# A nanobody against a flatworm oxidoreductase

A glutamate lay among tryptophans, tyrosines and phenylalanines at this site, a negative charge in largely aromatic surroundings. The target was an NADP-dependent oxidoreductase domain-containing protein from Platyhelminthes, and the binder was a 113-residue nanobody. All structures and outcomes here were computed, with no binding measurement behind them.

Target sequence: MMQTSLKLLSGESIPMLGLGTWTAPPGTMKTVIFSALKAGYRHIDAAFLYGNEKDIGEALEESMKKLNIQREDIFITTKCWCTHLRPEYVRKCCQMSLSDLRLPYVDLYLIHWPVAFQHSDVSFPRASNGHDFLLDDVPLLDTWKAMENLVDDGMVRAIGLSNFNRRQIDTIMNGARIKPVNLQIEINANFPNTKLVEYAQASGLTVTAYAPLGSPSAAVWKDVIQGFWPVYLFTVIKPIFSLLPGFVKSRNATTKRRLRSCFAIYCNEI

Starting nanobody: QVQLQESGGGLVQPGGSLRLSCAASGTEIIMSSMGWYRQAPGKERELVASISTLGDTKYAESVEGRFTISRDNVKNTLYLQMNSLKPEDTAMYYCRDEDLLSWGQGTQVTVSS

A model of the two together, with the target as the first chain:
């Protein structure tokens, strides 16, 4: 029997198949969200950076009313952007996302990248020379402590990491009061990330793959996302035991096939 | 609007080197997995090299050890260093943003004996 959700360390369940919202064309969000929820999606993956959380919030509110879906039935992820990693700005970033999404809380809140930019209204602030990013020197644990305060305040149910490497995960794990529950990273046939996935899962993290169909074959994307252009598929990877080298090669093909199968099941319910 | 502009192609003798560049605008490539593809006359477009958002690289068997993909996220530019070029490397080379599914217009590489 195919498992459709995994248990987080925080006690909530995360749906294994999610709808990514990066690069959705203007004016399409209502159709995309409605179609996905009608097809049985119960996980929406957003971010402050994408600049479309107002559109997502409007679409969610309208579609959930039409489909009689309760807030508790949908798992919402969003992310704190690099310009807001200094502790005094983490809450502001989350508040802006909650306001735009029209939600009292999100289920999962991630540090989007482990790189801090100086605080700015511009997502990629650059020096006056037009080239260098305006970086900020923010210890990751300082950002994490601000993330923990969001959990204490009920703004988010659980917190996690995106685009972190092993050493950065260790930094958080060694100093966290509230453990991260999820790692979101690129995983596909070209970049299986097997060692990092095994490490994260052994540490108790669920792993969310973004761009899981990152094959160069455009036909795969067209078949999967008909009516949802452009859309990323997200999936939570099932725990994997250690494998022989030969199994690692087979697993890449099997993982890709499993992701397609999960999506096809949901599409058949339209 | 996302645009990818390749440059650095040209005519080169066998054993020579070229460096291709792909300048991106309308998006920040730090957000994307990127790739170089090529298409020889009468053949299908094929992946040459790709680089993940975390910097992991993958190469076609025919170019491994000779080509190096790299990226400069600050300059918003993708590179392909091509060494030890062979006549069979002659093709139109394309840059691709793998997450946005966007293509460049291509740059011609010709290796002539």
């Amino acid at each position: 029997m195919m498992q459709t959700s995994l248990k987080l360390l925080s006690g909530e369940s995360i749906p294994m198949l999610g709808l990514g919202t990066w690069t959705a064309p203007p004016g399409t969000m209502k159709t995309v969200i409605f179609s996905a929820l009608k097809a049985g999606y119960r996980h929406i993956d957003a971010a402050f950076l994408y600049g479309n959380e107002k559109d997502i919030g409007e679409a969610l509110e309208e579609s959930m009313k039409k489909l009689n879906i309760q807030r508790e039935d949908i798992f919402i992820t969003t992310k704190c952007w690099c310009t807001h990693l200094r502790p005094e700005y983490v809450r502001k970033c989350c508040q802006m996302s909650l306001s735009d999404l029209r939600l009292p809380y999100v289920d999962l809140y991630l540090i989007h990248w482990p790189v801090a930019f100086q605080h700015s209204d511009v997502s990629f602030p650059r020096a006056s020379n037009g080239h260098d990013f305006l970086l900020d020197d923010v210890p990751l644990l300082d950002t994490w402590k601000a993330m923990e305060n969001l959990v204490d305040d009920g703004m988010v149910r659980a917190i996690g990491l995106s685009n972190f490497n092993r050493r950065q995960i260790d930094t958080i794990m060694n100093g966290a009061r509230i453990k991260p529950v999820n790692l979101q990273i690129e995983i596909n046939a070209n970049f299986p990330n097997t060692k990092l996935v095994e490490y994260a899962q052994a540490s108790g993290l669920t792993v969310t793959a973004y761009a899981p169909l990152g094959s160069p074959s455009a036909a795969v994307w067209k078949d999967v996302i008909q009516g949802f252009w452009p859309v990323y598929l997200f999936t939570v990877i099932k725990p994997i035991f250690s494998l022989l080298p030969g199994f690692v090669k087979s697993r890449n093909a099997t993982t890709k096939r499993r992701l397609r199968s999960c999506f096809a099941i949901y599409c058949n319910e339209i | 609007q996302v645009q990818l502009q390749e440059s650095g192609g040209g005519l080169v003798q066998p054993g020579g080197s070229l460096r291709l560049s792909c300048a991106a605008s309308g998006t920040e490539i730090i957000m994307s997995s990127m790739g170089w593809y090529r298409q020889a006359p009468g053949k299908e477009r094929e992946l040459v090299a790709s680089i993940s958002t975390l910097g992991d690289t993958k190469y076609a068997e025919s170019v491994e050890g000779r080509f190096t993909i790299s990226r400069d996220n600050v300059k918003n530019t993708l590179y392909l260093q091509m060494n030890s070029l062979k006549p069979e490397d002659t093709a139109m080379y394309y840059c691709r943003d793998e997450d946005l599914l966007s293509w460049g217009q291509g740059t011609q590489v010709t290796v002539s004996s």

Residues were numbered sequentially along each chain, without an antibody numbering scheme. Every mutation was made in the nanobody, and each mutant was compared with the parent sequence, the best design up to that point.

## CDR2 and CDR3 near the target's Asn163 and Glu186

The Leu54 to Glu mutant, modelled with the target, seemed a far weaker binder and was set aside. Leu54, in CDR2, had rested against the target's Asn163. The mutant could not be placed reliably, so its contacts were unknown. Burying a carboxylate where a hydrophobic side chain had been may have been costly.

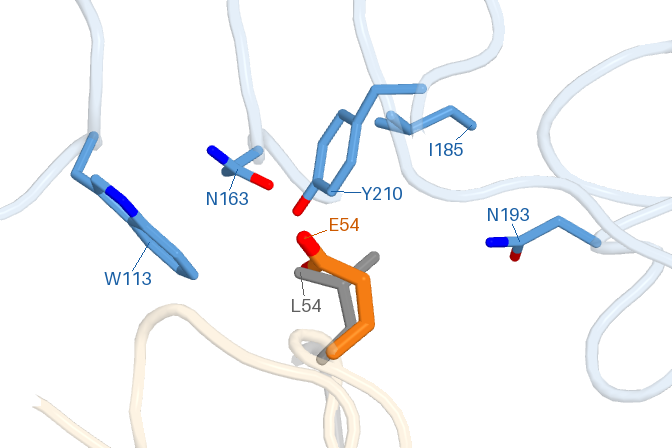
Leu54 to Glu, overlaid on the earlier design's pose near Asn163 and Ile185, with the old side chain gray, the new one orange and target residues blue. Throughout, dashed lines are the polar contacts of just the one model drawn; the description keeps to bonds found in a majority of the models.

With Asp99 to Phe in CDR3, predicted binding improved, and the mutant became the parent sequence. Asp99 had touched the target's Trp22 and Tyr232, with a backbone hydrogen bond to the latter, but its charge lay close to that of the target's Glu186. Phe99 packed against Trp22, Glu186, Tyr210 and Ala211. The gain probably came from removing the repulsion and filling the space with a nonpolar group.

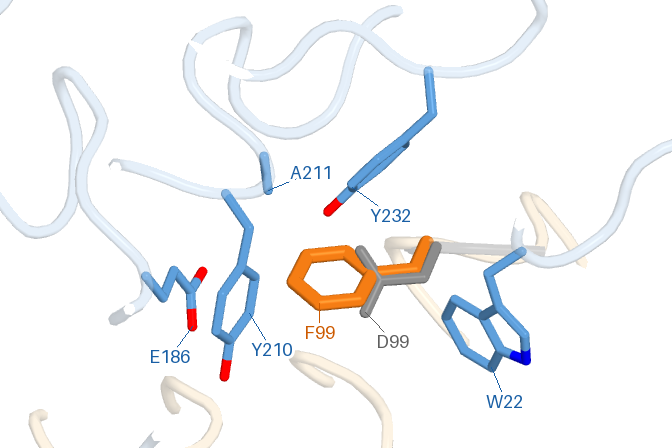
Asp99 to Phe among the target's Trp22, Glu186, Tyr210, Ala211 and Tyr232.

## CDR1 and CDR3 against the target's aromatic residues

The mutant combining Ile30 to Met and Arg96 to His was predicted to bind better, and both mutations were carried forward. In CDR1, Ile30 had contacted the target's Trp113 and Phe124, whereas Met30 reached Trp113 and Phe117. In CDR3, Arg96 had only grazed the target's Ser215, and His96 made no lasting contact. The nanobody's Tyr37 and Phe99 also picked up the target's Ser217 and Val231, respectively. Flexible methionine plausibly suited the aromatic patch, but neither mutation could be credited alone.

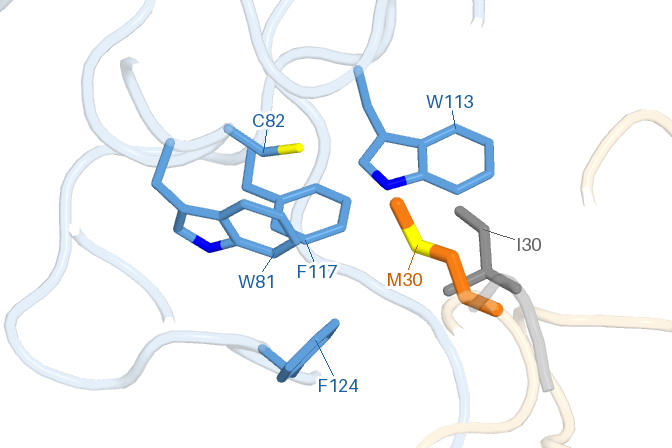
Ile30 to Met beside the target's Trp113, Phe117 and Phe124.

The calculation placed the CDR3 pair Glu98 to Arg and Leu100 to Tyr below the parent sequence, which stayed unchanged. Glu98 had hydrogen-bonded to the target's Ser215, while Arg98 merely brushed that region. Tyr100 met the target's Trp22 and Thr23, as leucine had. The nanobody's Lys58 also lost its hydrogen bond to the target's Asn190. The lost polar contacts offered a likely explanation, although the two mutations were not separated.

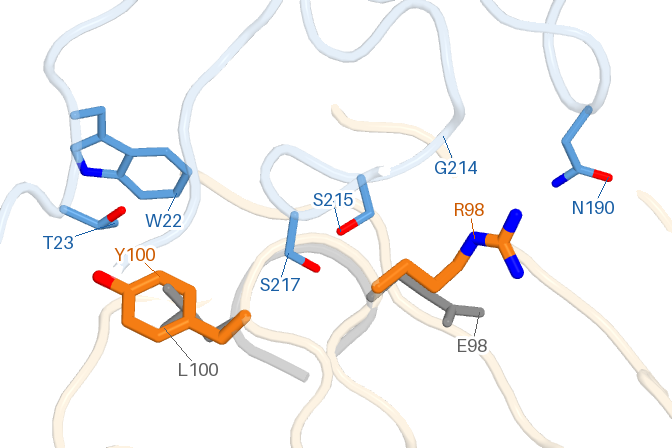
Glu98 to Arg and Leu100 to Tyr, with the target's Trp22, Thr23, Asn190 and Ser215.

For Met30 to Val, predicted binding moved sharply downward, and methionine was kept. Val30 touched the target's Phe124 in place of Trp113 and Phe117, and the contacts made by the nanobody's Tyr37 with Ser217 and Phe99 with Val231 disappeared. A short, branched side chain apparently could not reach as far into the patch.

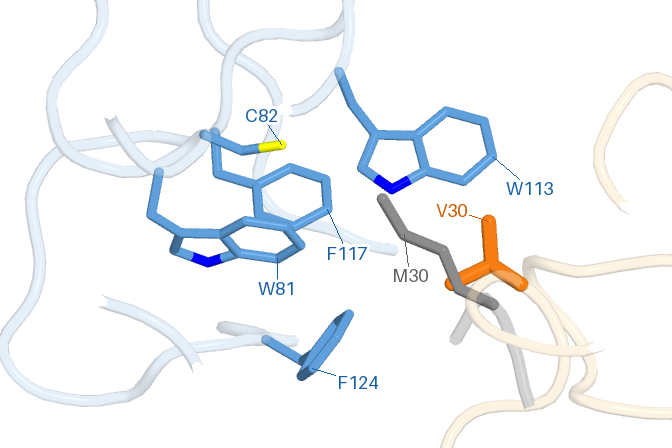
Met30 to Val near the target's Trp113, Phe117 and Phe124.

The Phe99 to Met mutant was modelled as neither appreciably stronger nor weaker than the parent sequence, so phenylalanine remained. Met99 preserved the packing against the target's Trp22, Glu186, Tyr210 and Ala211, though not Val231. Together with the aspartate result, this suggested that uncharged, hydrophobic bulk mattered more here than an aromatic ring.

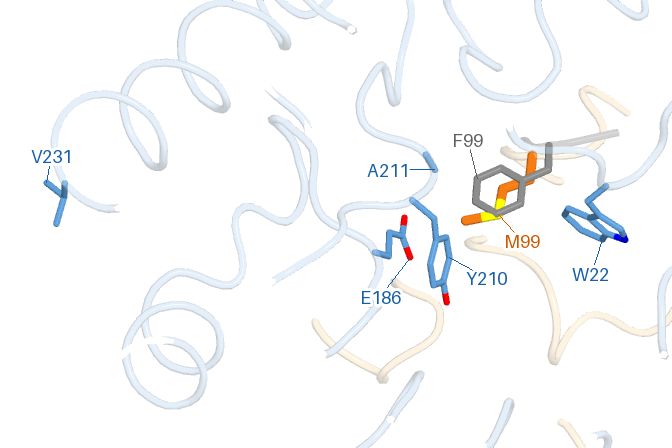
Phe99 to Met with the target's Trp22, Glu186, Tyr210, Ala211 and Val231.

In the model, the CDR1 mutant Glu28 to Phe seemed a weaker binder, and it was dropped. Glu28 had lain against the target's Phe124 and formed a salt bridge with its Arg126. Phe28 kept Phe124 and added Phe133, but could not pair with the arginine. The nanobody's Val74 also lost its backbone hydrogen bond to Arg126. New packing seemingly failed to compensate for these polar interactions.

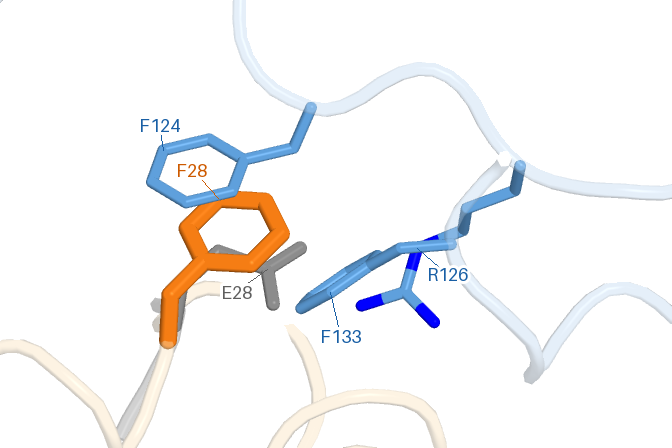
Glu28 to Phe beside the target's Phe124, Arg126 and Phe133.

## CDR2 over the target's Phe191

After Ser52 to Tyr, predicted binding held about steady, and the parent sequence was retained. Ser52 had touched the target's Phe191, and the larger tyrosine reached Glu186 as well. However, the nanobody's Leu54 came away from the target's Ile185, and its Lys58 from Asn190. Gains and losses may have cancelled.

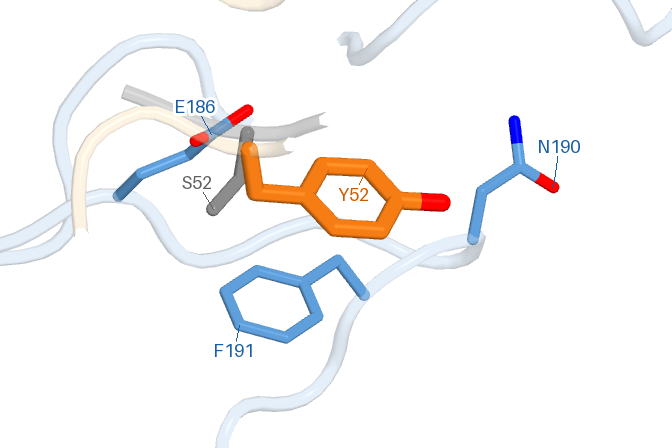
Ser52 to Tyr near the target's Glu186, Asn190 and Phe191.

The Asp56 to Leu mutant was expected to bind the target better and became the parent sequence. Asp56 had sat against the target's Phe191. Leu56 kept that contact and extended to Asn193. A hydrocarbon side chain was probably a better partner for the phenyl ring than a carboxylate, which prefers to stay hydrated.

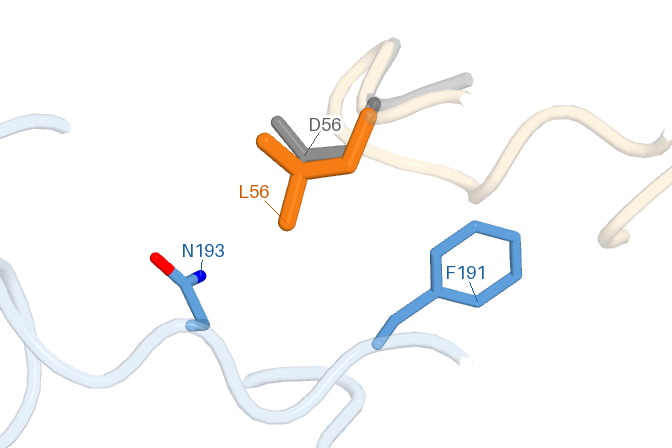
Asp56 to Leu against the target's Phe191 and Asn193.

## Residues facing the target's Trp22, Trp113 and Glu186

Modelling put Ser32 to Asn, in CDR1, below the parent sequence, and serine was kept. Ser32 had made only glancing contact with the target's Trp22. Asn32 packed against it, but the nanobody's Phe99 lost the target's Glu186 and Tyr210. The extra bulk may have nudged Phe99 out of position.

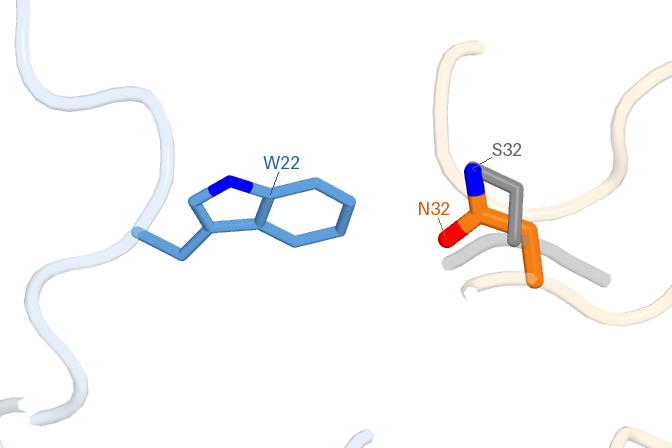
Ser32 to Asn beside the target's Trp22.

For Met30 to Ile together with Thr53 to Met, the predicted direction was steeply downward, and neither was adopted. Like valine, Ile30 contacted the target's Phe124 instead of Trp113 and Phe117. In CDR2, Thr53 had hydrogen-bonded through its hydroxyl to the target's Glu186 and Tyr210. Met53 packed against Trp113 and Tyr210 and kept the backbone bond to Glu186, but had no hydroxyl to offer. Either mutation, or both, could have caused the decline.

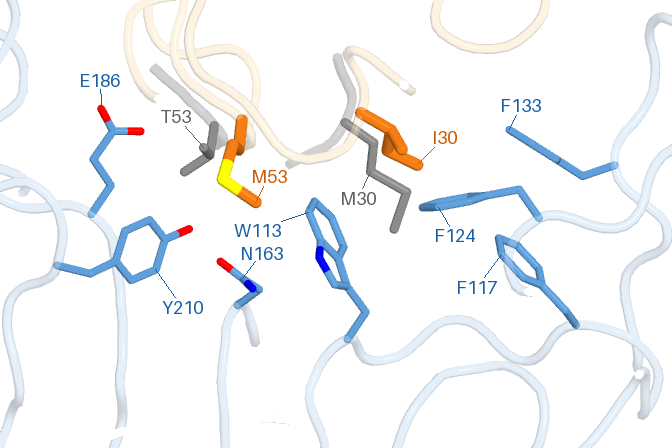
Thr53 to Met and Met30 to Ile, with the target's Trp113, Phe117, Phe124, Glu186 and Tyr210.

Built from the same parent sequence, the mutant with Ser32 to Arg and Ser50 to Thr was by far the weaker predicted binder and was discarded. Arg32 pressed on the target's Trp22, and Thr50, in CDR2, on its Phe191, where the serines had scarcely made contact. Meanwhile the nanobody's Met30, Met31 and Phe99 lost the target's Phe117, Phe124 and Glu186, respectively. Crowding at position 32 would fit the asparagine result, but the threonine's share was unknown.

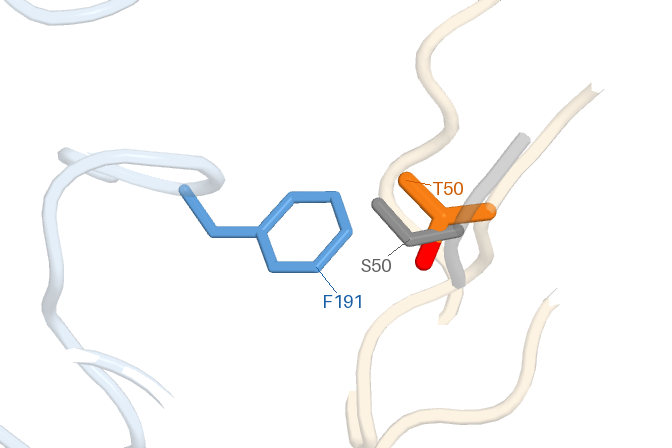
Ser50 to Thr beside the target's Phe191.

The Ser32 to Phe mutant appeared weaker in the modelled complex and was not kept. Its ring packed against the target's Trp22, while the nanobody's Phe99 lost the target's Glu186, Tyr210 and Ala211. Polar, charged and aromatic replacements at position 32 had now each coincided with lost Phe99 contacts, which pointed to size as the difficulty.

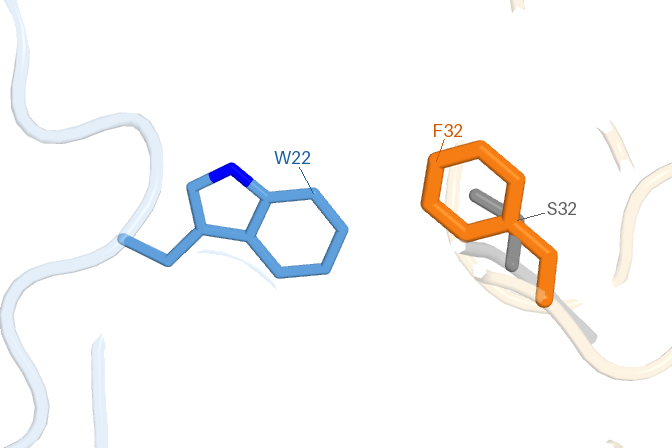
Ser32 to Phe against the target's Trp22.

With Leu100 to Ile, computed binding stayed roughly level, and leucine remained. Ile100 kept the target's Trp22 but let go of Thr23, while the nanobody's Met31 gained the target's Trp113. Either aliphatic shape seemed adequate beside the tryptophan.

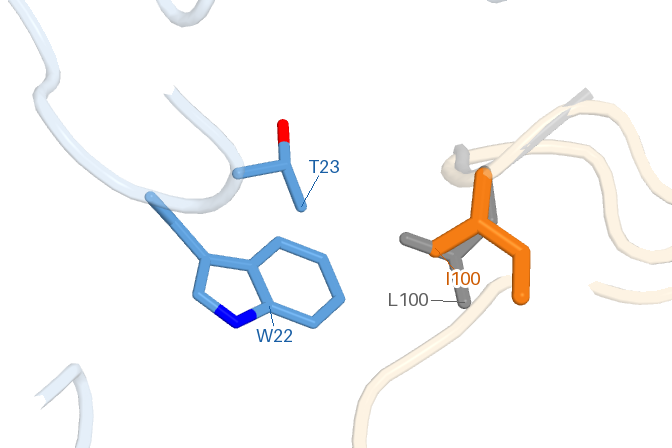
Leu100 to Ile near the target's Trp22 and Thr23.

The CDR1 mutant Ser33 to Phe was predicted to bind far worse and was set aside. In the parent sequence, Ser33 lay at the fringe of contact with the target's Glu186 and Phe191. Phe33 packed against both, as well as Asn190, Gly214 and Ser215, while the nanobody's Phe99 lost Glu186. The contacts did not fully explain so large a drop, though the ring may have crowded a polar space.

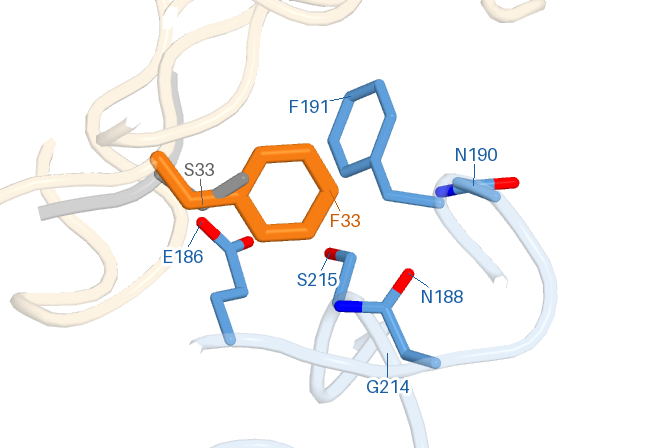
Ser33 to Phe among the target's Glu186, Asn190, Phe191, Gly214 and Ser215.

## The interface as a whole

The best design overall carried Ile30 to Met, Asp56 to Leu, Arg96 to His and Asp99 to Phe. It was predicted to bind far better than the starting nanobody, with a confidently modelled interface.

Final nanobody: QVQLQESGGGLVQPGGSLRLSCAASGTEIMMSSMGWYRQAPGKERELVASISTLGLTKYAESVEGRFTISRDNVKNTLYLQMNSLKPEDTAMYYCHDEFLLSWGQGTQVTVSS

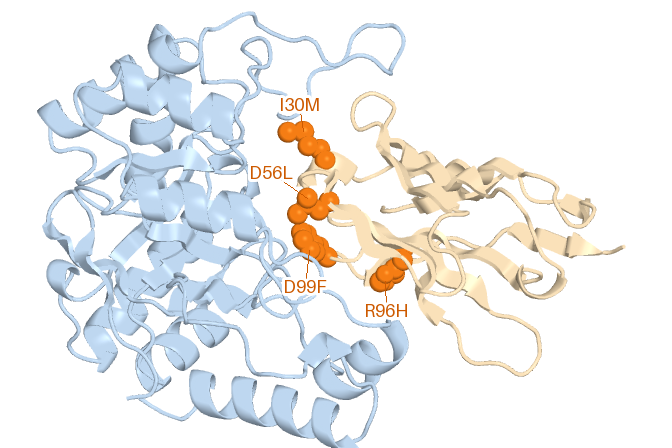
The final complex, with the target pale blue, the nanobody pale orange and the side chains that differ from the start as orange spheres.

The predictions favored hydrophobic side chains against the target's aromatic residues. These were Phe or Met at nanobody position 99 between Trp22 and Tyr210, Met at 30 against Trp113 and Phe117, Leu at 56 on Phe191, and Leu or Ile at 100 beside Trp22. The nanobody's Met31 and Leu54 supplied further packing.

They also favored keeping the nanobody's polar partners for the target: Glu28 for Arg126, Thr53 for Glu186 and Tyr210, Glu98 for Ser215, and Lys58 for Asn190. The evidence for the last three was indirect, coming from paired mutations or neighboring effects.

The features to avoid, by these predictions, were acidic side chains at nanobody positions 54, 56 and 99, a short, branched residue at 30, and added bulk in place of the serines at 32 and 33, where new contacts came at the expense of the packing around Phe99.